# Designing a minibinder against the ribosomal silencing factor RsfS

The starting design was a helical minibinder of 80 residues, modelled with its third and fourth helices lying against the ribosomal silencing factor RsfS from Bacteroidota. All structures and effects described here came from computation, with none measured by experiment.

Target sequence: MQNKNFIKDVNNDIISKENILKTLYLLKAQEIVSMNMGQLPNSICDFFIIAHGTSSLQVRSIAENLIYELRNHFCYRPHHVEGLQNAEWILIDYGDIVIHLFLESSRRFYDLESLWADTTIEKFDELL

Starting binder sequence: SEEERIEKMAKELVERFAEVEEDDLEKKKEIAKELLEKYGLDDPEVLKNNLIAVVKEYAEENGSSFSLISFFKVLKSLLN

This is the structural model for those sequences.
Amino acid sequence: MQNKNFIKDVNNDIISKENILKTLYLLKAQEIVSMNMGQLPNSICDFFIIAHGTSSLQVRSIAENLIYELRNHFCYRPHHVEGLQNAEWILIDYGDIVIHLFLESSRRFYDLESLWADTTIEKFDELL
Amino acid sequence: SEEERIEKMAKELVERFAEVEEDDLEKKKEIAKELLEKYGLDDPEVLKNNLIAVVKEYAEENGSSFSLISFFKVLKSLLN
């Protein structure tokens, strides 16, 4: 009975940046950052979350497990997912939060973060 | 108005990107440069903030197989 009631309450919650960040950390995603996109006028979303893995297999695994964990623990379902096949850049759109998972070399090459270097960018640290 | 030009560019960009091979980034860059000139949209802040939101919304509403990743690659290239 306890899990049933808790699940119903979680199903009504707004997607949480902290739940995503912690899940990415547990999945061993590297250099996890969040960018406050909501401070921009007419912005695409509230936050971008960016992280990388060291191989395409790891990047794909992180993305698939993230989607699974967020769905099963919080009932978050993505609006859009792309890039899983090659797993050099995977985009997972949850509406208010858009997640970018990169192969490390692709992260450095595209340097998506520099487009919004003037926004508030926070590095995730579990101790914070 | 600028908002109308953004909406028109976003619509045309999504439609024309759908006609190009998935990995033909150079053709997509050519299309984006053409549309920026056509609609007079050259403010970097408008491009990286307002245009992205409208492109995403339009692509979602029309069920297109539009790649946001390809769009971000083109945008990064144009703003560098």

Helix 4 of the binder covered a largely hydrophobic patch on the target's strands, with Phe72 among the target's Phe48, Trp89, Leu91, His100, Leu112 and Trp116. At the start of that helix, the binder's Ser67 and the backbone of Leu68 and Ile69 hydrogen-bonded to the target's Glu82. Helix 3 ran past the target's Ile44 and Trp116 and formed a salt bridge with its Asp93. Each trial was made on, and compared with, the best design so far, called the baseline.

Trial 1. Lys48→Leu + Lys56→Ile + Ser67→Phe was computed to be unfavorable. In helix 3, Leu48 still reached the target's Leu115 and Trp116, but Ile56 kept only the contact with target Ile44 and gave up the salt bridge to Asp93. In the binder's loop, Phe67 rested against target Glu82 where serine had hydrogen-bonded. Binder Asn49 also lost its hydrogen bond to target Trp116. Leaving acidic groups without polar partners probably outweighed any added hydrophobic contact.

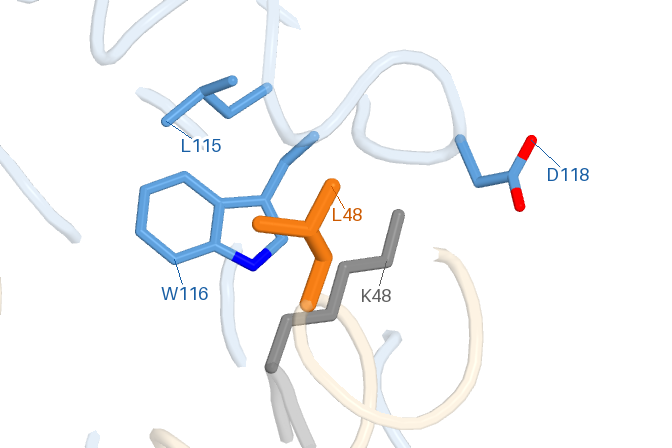
Lys48→Leu beside target Leu115, Trp116 and Asp118, with the old side chain in gray, the new one in orange and the target's residues in blue. The close-ups each come from a single predicted structure, whose polar contacts are dashed; some don't hold up in repeat predictions, and the text doesn't count them.

Trial 2. Leu75→His, in helix 4, was predicted to be deleterious. Both side chains only grazed the target's Leu115. Binder Lys76 gained a hydrogen bond to the backbone of target Asp111, but Lys56 and Leu79 lost their contacts with target Ile44 and Leu115, respectively. The polar ring may have disturbed how the helix sat beside this hydrophobic surface.

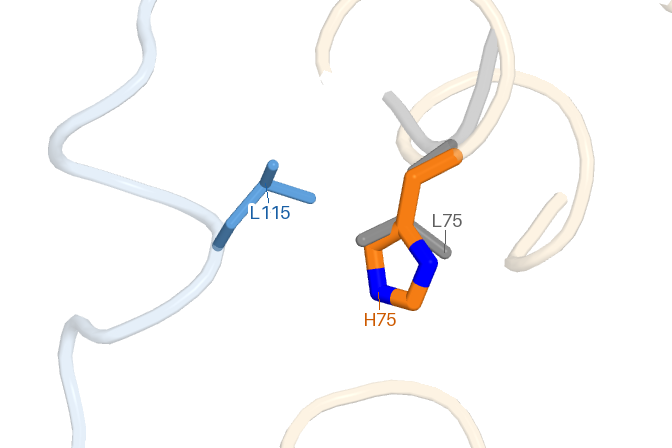
Leu75→His next to the target's Leu115.

Trial 3. Lys48→Arg + Ile52→Lys + Leu68→Pro was predicted to be very harmful. The complex could no longer be modelled with confidence, so the new contacts were unknown. Ile52 had lain against the target's Ile44 and Trp116, an awkward setting for a charge. Leu68 had touched target Leu91 and bonded to Glu82 through its backbone, and proline has no amide hydrogen to donate. Either change could have accounted for the result.

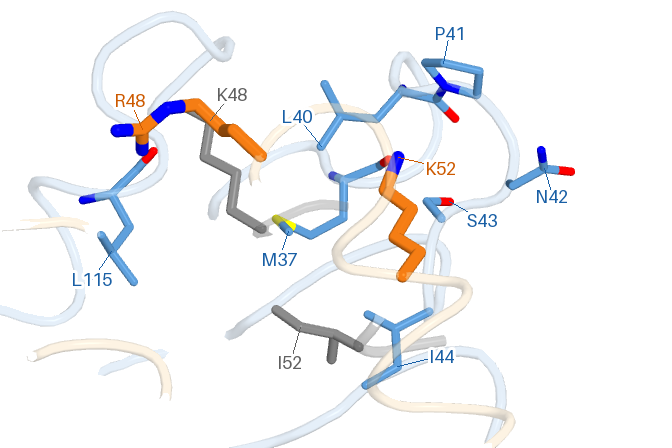
Ile52→Lys and Lys48→Arg, laid onto the earlier design's pose, near target Leu40, Asn42, Ile44 and Leu115.

Trial 4. Ala53→Lys was computed to be favorable and became the baseline. From helix 3, alanine had scarcely reached the target loop of Asn42, Ser43 and Ile44, whereas lysine lay against Asn42 and Ile44. No salt bridge appeared, so the benefit probably came from the long aliphatic part of the side chain covering the loop. It came despite binder Phe72 losing contact with target Phe48.

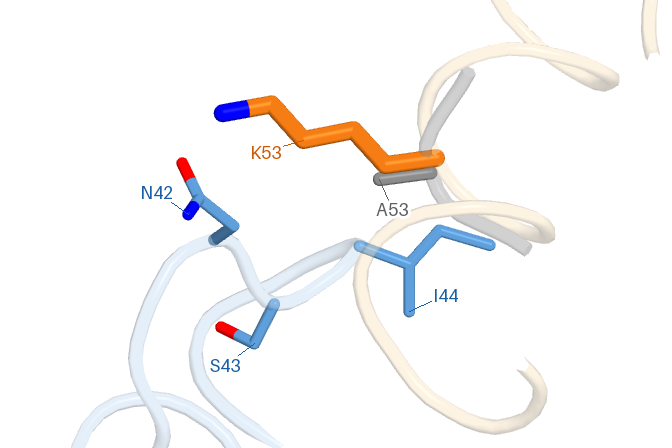
Ala53→Lys against the target's Asn42, Ser43 and Ile44.

Trial 5. Phe72→Leu was computed to be strongly unfavorable. The ring had reached the target's Trp89, Leu91, His100, Leu112 and Trp116, while leucine met only Phe48 and Trp89. The binder shifted on the target, and its Lys56 and Lys76 came away from target Ile44 and Asp111, respectively. In this design, the smaller side chain apparently filled too little of the pocket to hold the pose.

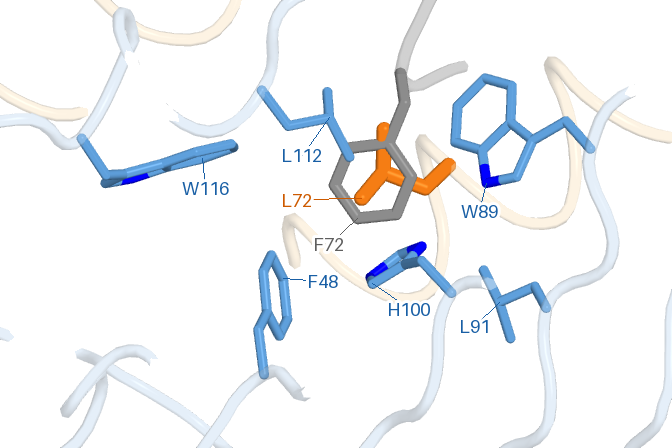
Phe72→Leu among target Phe48, Trp89, Leu91, His100, Leu112 and Trp116.

Trial 6. Lys48→Arg + Glu60→Lys + Phe72→Asn was predicted to be highly deleterious. Arg48 added a salt bridge to the target's Asp118, and Lys60 removed a like-charge pairing with target Asp93 without forming a lasting contact. Both looked chemically reasonable, but Asn72 touched only Trp89 of the target's pocket. Binder Asn49 also traded its hydrogen bond to target Trp116 for one to the backbone of Pro41. The small polar residue in the pocket was the likeliest cause.

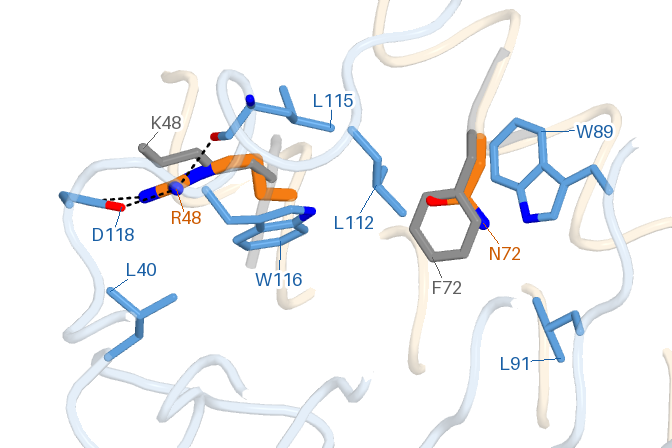
Phe72→Asn and Lys48→Arg with target Trp89, Leu91, Leu115, Trp116 and Asp118.

Trial 7. Leu41→Ile + Ile52→Leu + Val55→Ala was predicted to be helpful, and all three changes entered the baseline. Binder positions 41, in a loop, and 55, in helix 3, had no persistent contact with the target before or after. Leu52 stayed on target Ile44 but left Trp116. Binder Lys76 gained a hydrogen bond to target Ser114, while Lys73 lost its bond to target Tyr110. The contacts did not explain the gain, although leucine and alanine generally suit a helix better than the β-branched residues they replaced.

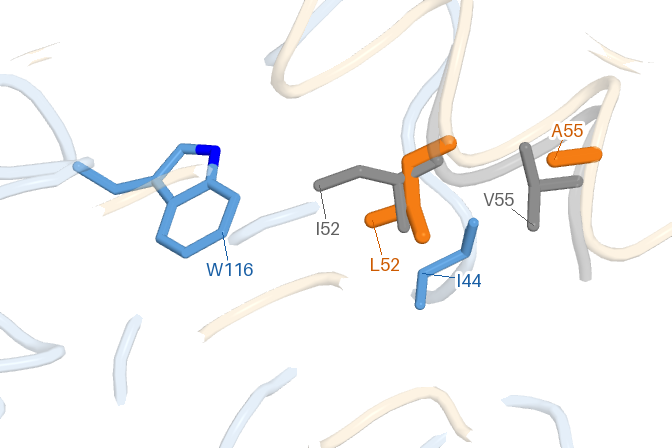
Ile52→Leu and Val55→Ala near the target's Ile44 and Trp116.

Trial 8. A strongly unfavorable effect was computed for Asn49→Asp + Ser67→Ala + Leu68→Ile. Asp49 kept the hydrogen bond to the target's Trp116, and Ile68 kept the backbone bond to target Glu82 and the contact with Leu91. Ala67, lacking a hydroxyl, lost its bond to Glu82, and binder Phe72 slipped off target Leu91. As in trial 1, removal of the serine accompanied a worse result, which suggested that it helped secure the acid, although it was never changed alone.

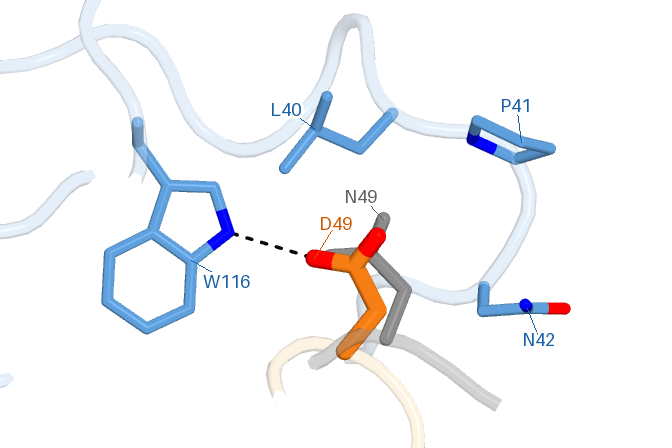
Asn49→Asp beside target Leu40, Pro41, Asn42 and Trp116.

Trial 9. Leu36→Val + Ser64→Ile + Phe71→Tyr was predicted to be beneficial and was carried forward. None of these positions, in helix 2, a loop and helix 4 respectively, made steady contact with the target in either form. Elsewhere, binder Lys48 gained a salt bridge to target Asp118. Binder Lys76 moved onto target Phe109 and bonded to its backbone, giving up bonds to Asp111 and Ser114. The benefit was presumably indirect, through the way the binder held its helices, and could not be assigned to one change.

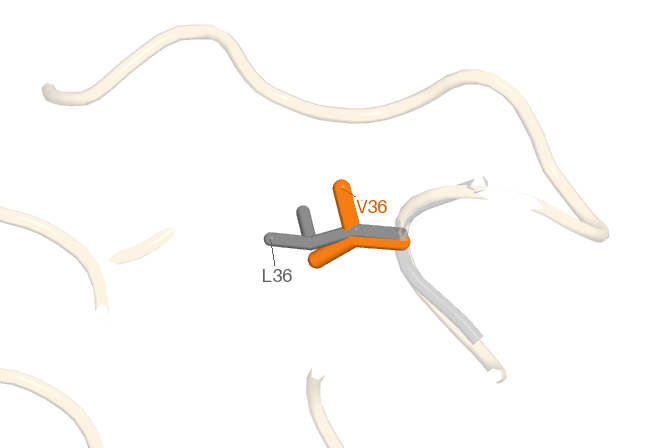
Leu36→Val, with no target residue close enough to be drawn.

Trial 10. Asn50→Thr + Leu52→Lys + Phe72→Leu was predicted to be severely harmful. No reliable binding arrangement emerged. In the baseline, Asn50 had touched the target's Asn42, Leu52 had covered its Ile44, and Phe72 had filled the pocket. This repeated the loss of a dependable model seen with Lys52 in trial 3, hinting that a charge was poorly tolerated there, though the smaller residue at 72 may also have contributed.

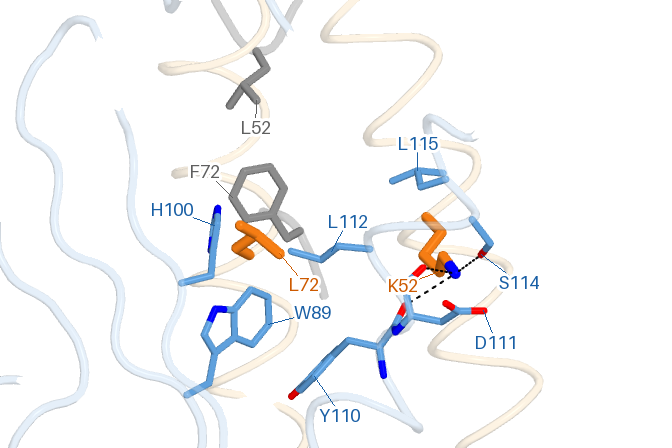
Phe72→Leu and Leu52→Lys, shown with target Trp89, His100, Tyr110, Leu112 and Leu115.

Trial 11. Lys53→Ala + Phe72→Asp + Leu75→Tyr was computed to be very unfavorable. Ala53 withdrew from the target's Asn42 and Ile44, and Asp72 retained only target Trp89. Leu75 had by then settled against target Leu115 and Trp116, but tyrosine met only Leu115. Binder Lys76 also stopped resting on target Phe109 and Tyr110. A carboxylate is costly to bury among hydrophobic side chains, so Asp72 was probably the main problem.

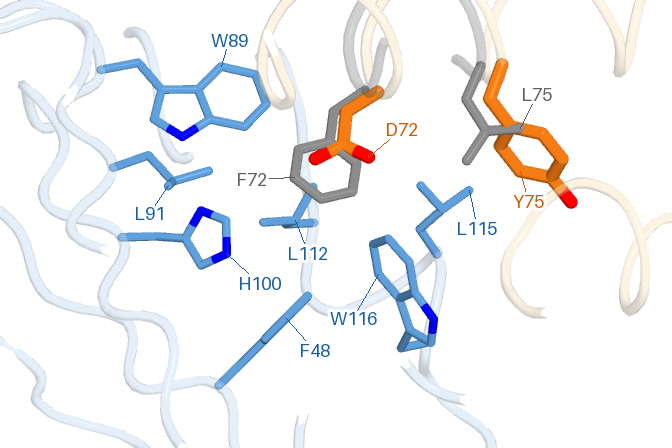
Phe72→Asp and Leu75→Tyr facing target Phe48, Trp89, Leu91, Leu115 and Trp116.

Trial 12. Lys48→Ser + Asn49→Arg + Phe66→Tyr was predicted to be deleterious. Ser48 still touched the target's Trp116 but lost the bond to the Leu115 backbone and the salt bridge to Asp118. Arg49 lay against target Leu40 and Asn42 and no longer bonded to Trp116. In the binder's loop, Tyr66 made firmer contact with target His80. The new packing apparently did not repay the lost polar interactions.

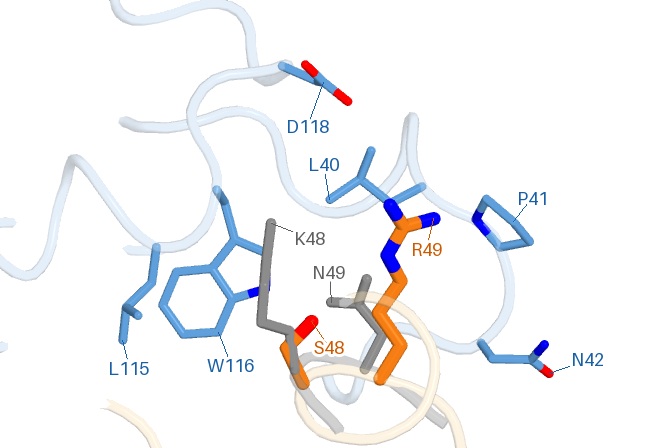
Asn49→Arg and Lys48→Ser near target Leu40, Asn42, Leu115, Trp116 and Asp118.

Trial 13. The combination Lys48→Ile + Asn50→Ile + Lys56→Tyr was predicted to be harmful. Like serine, Ile48 kept only the contact with the target's Trp116. Ile50 touched target Asn42 much as asparagine had. Tyr56 replaced the salt bridge to target Asp93 with a hydrogen bond and left Ile44. Lysine probably suited both 48 and 56 because its chain could cover a hydrophobic residue while its tip reached an aspartate.

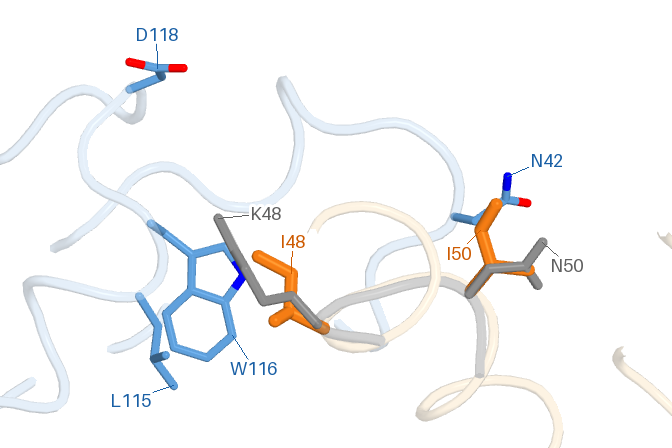
Lys48→Ile and Asn50→Ile alongside target Asn42, Leu115, Trp116 and Asp118.

Trial 14. Asn49→Asp + Lys53→Ala + Phe72→Leu was predicted to be neutral, and the baseline was retained. Asp49 kept the bond to the target's Trp116 but placed a like charge near Asp118, and Ala53 only brushed the target loop around Ile44. Leu72 touched target Trp89 and Trp116 while losing Phe48, Leu91 and His100. The contacts did not explain why these losses were tolerated. Set against trial 5, the result suggested that the cost of leucine at 72 depended on the rest of the binder.

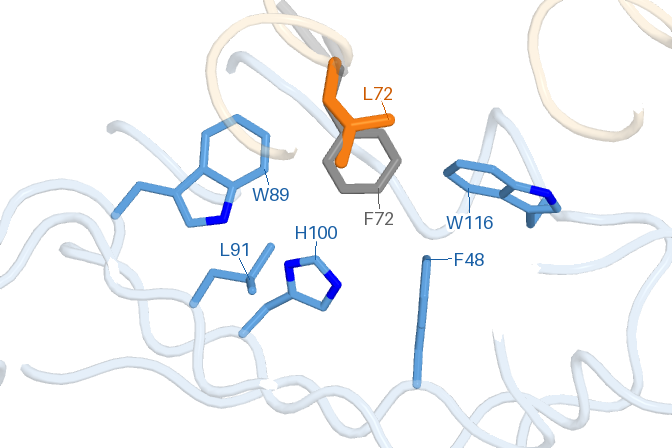
Phe72→Leu with the target's Phe48, Trp89, Leu91, His100 and Trp116.

Trial 15. Lys53→Ser + Phe66→Asn + Lys76→Val was computed to be unfavorable. Ser53 hardly reached the target's Asn42 and Ile44, and Asn66 lost the light contact with target His80 and Glu82. In helix 4, Val76 could neither bond to the backbone of target Phe109 nor lie along Phe109 and Tyr110. Binder Leu75 also left target Leu115 and Trp116, though Leu79 gained Leu115. The shorter side chains seemed to leave the edges of the site uncovered.

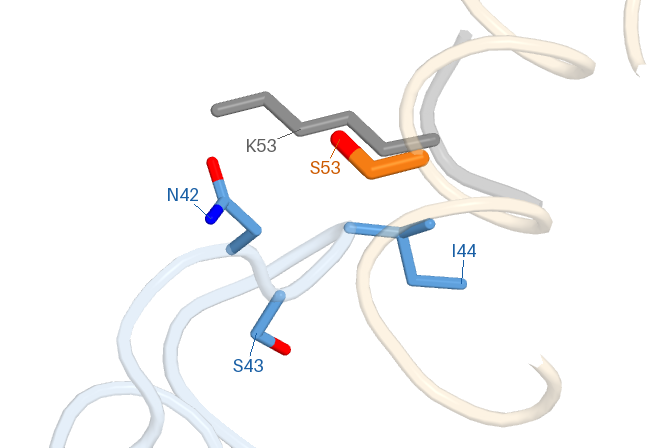
Lys53→Ser opposite target Asn42, Ser43 and Ile44.

Trial 16. Asn49→Trp + Ile69→Val + Lys73→Phe was predicted to be strongly deleterious. Trp49 spread over the target's Met37, Leu40, Asn42, Ser43 and Trp116, but lost the hydrogen bond to Trp116. Val69 preserved the contacts with target Glu82, Trp89 and Leu91, while Phe73 kept target Tyr110 and lost Trp89. Binder Lys76 moved from the backbone of target Phe109 to that of Tyr110 and Asp111. The bulky rings may have disturbed the fit, despite the wider reach of Trp49.

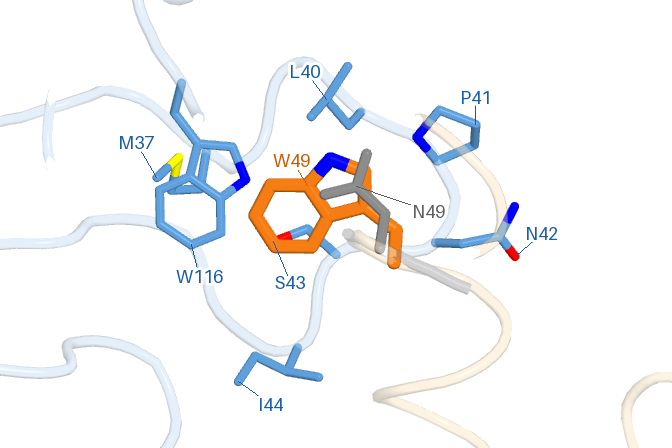
Asn49→Trp against target Met37, Leu40, Asn42, Ser43 and Trp116.

The best design was the baseline from trial 9, which carried Leu36→Val + Leu41→Ile + Ile52→Leu + Ala53→Lys + Val55→Ala + Ser64→Ile + Phe71→Tyr. It was computed to be far more favorable than the start, and its interface was modelled with confidence.

Final binder sequence: SEEERIEKMAKELVERFAEVEEDDLEKKKEIAKELVEKYGIDDPEVLKNNLLKVAKEYAEENGISFSLISYFKVLKSLLN

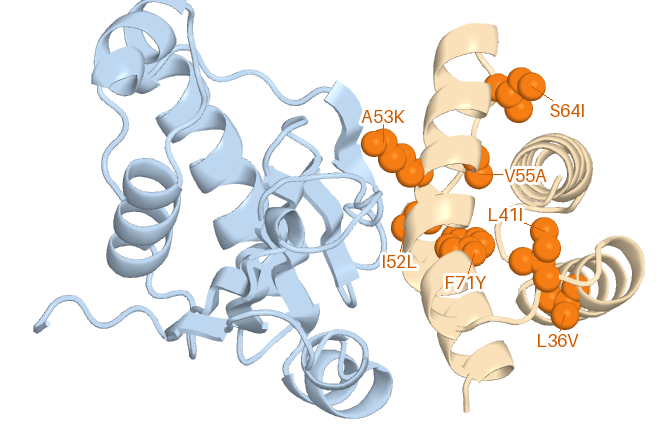
The final complex, with the target in pale blue, the binder in pale orange and the side chains that differ from the start as orange spheres.

Overall, the predictions favored a hydrophobic center on helix 4, with phenylalanine at binder position 72 in the pocket formed by the target's Phe48, Trp89, Leu91, His100 and Trp116. Leucine there was tolerated in only one combination, and designs with asparagine or aspartate fared much worse. Aliphatic binder residues surrounded it: Leu68 and Ile69 on target Leu91, Leu75 on target Leu115 and Trp116, and Leu52 on target Ile44.

At the rim, the predictions favored long lysines, with binder Lys48 and Lys56 reaching target Asp118 and Asp93, Lys53 covering the target loop at Asn42 and Ile44, and Lys73 and Lys76 lying against target Tyr110. They also favored keeping binder Ser67 and the adjoining backbone bonded to target Glu82, and a small hydrogen-bonding residue at binder position 49 beside target Trp116. Things to avoid were lysine at 52, proline at 68, histidine at 75, bulky residues at 49, and hydrophobic replacements for the partners of the target's acids. Most of these preferences were inferred from combined changes and were less certain than the single-change results at 53, 72 and 75.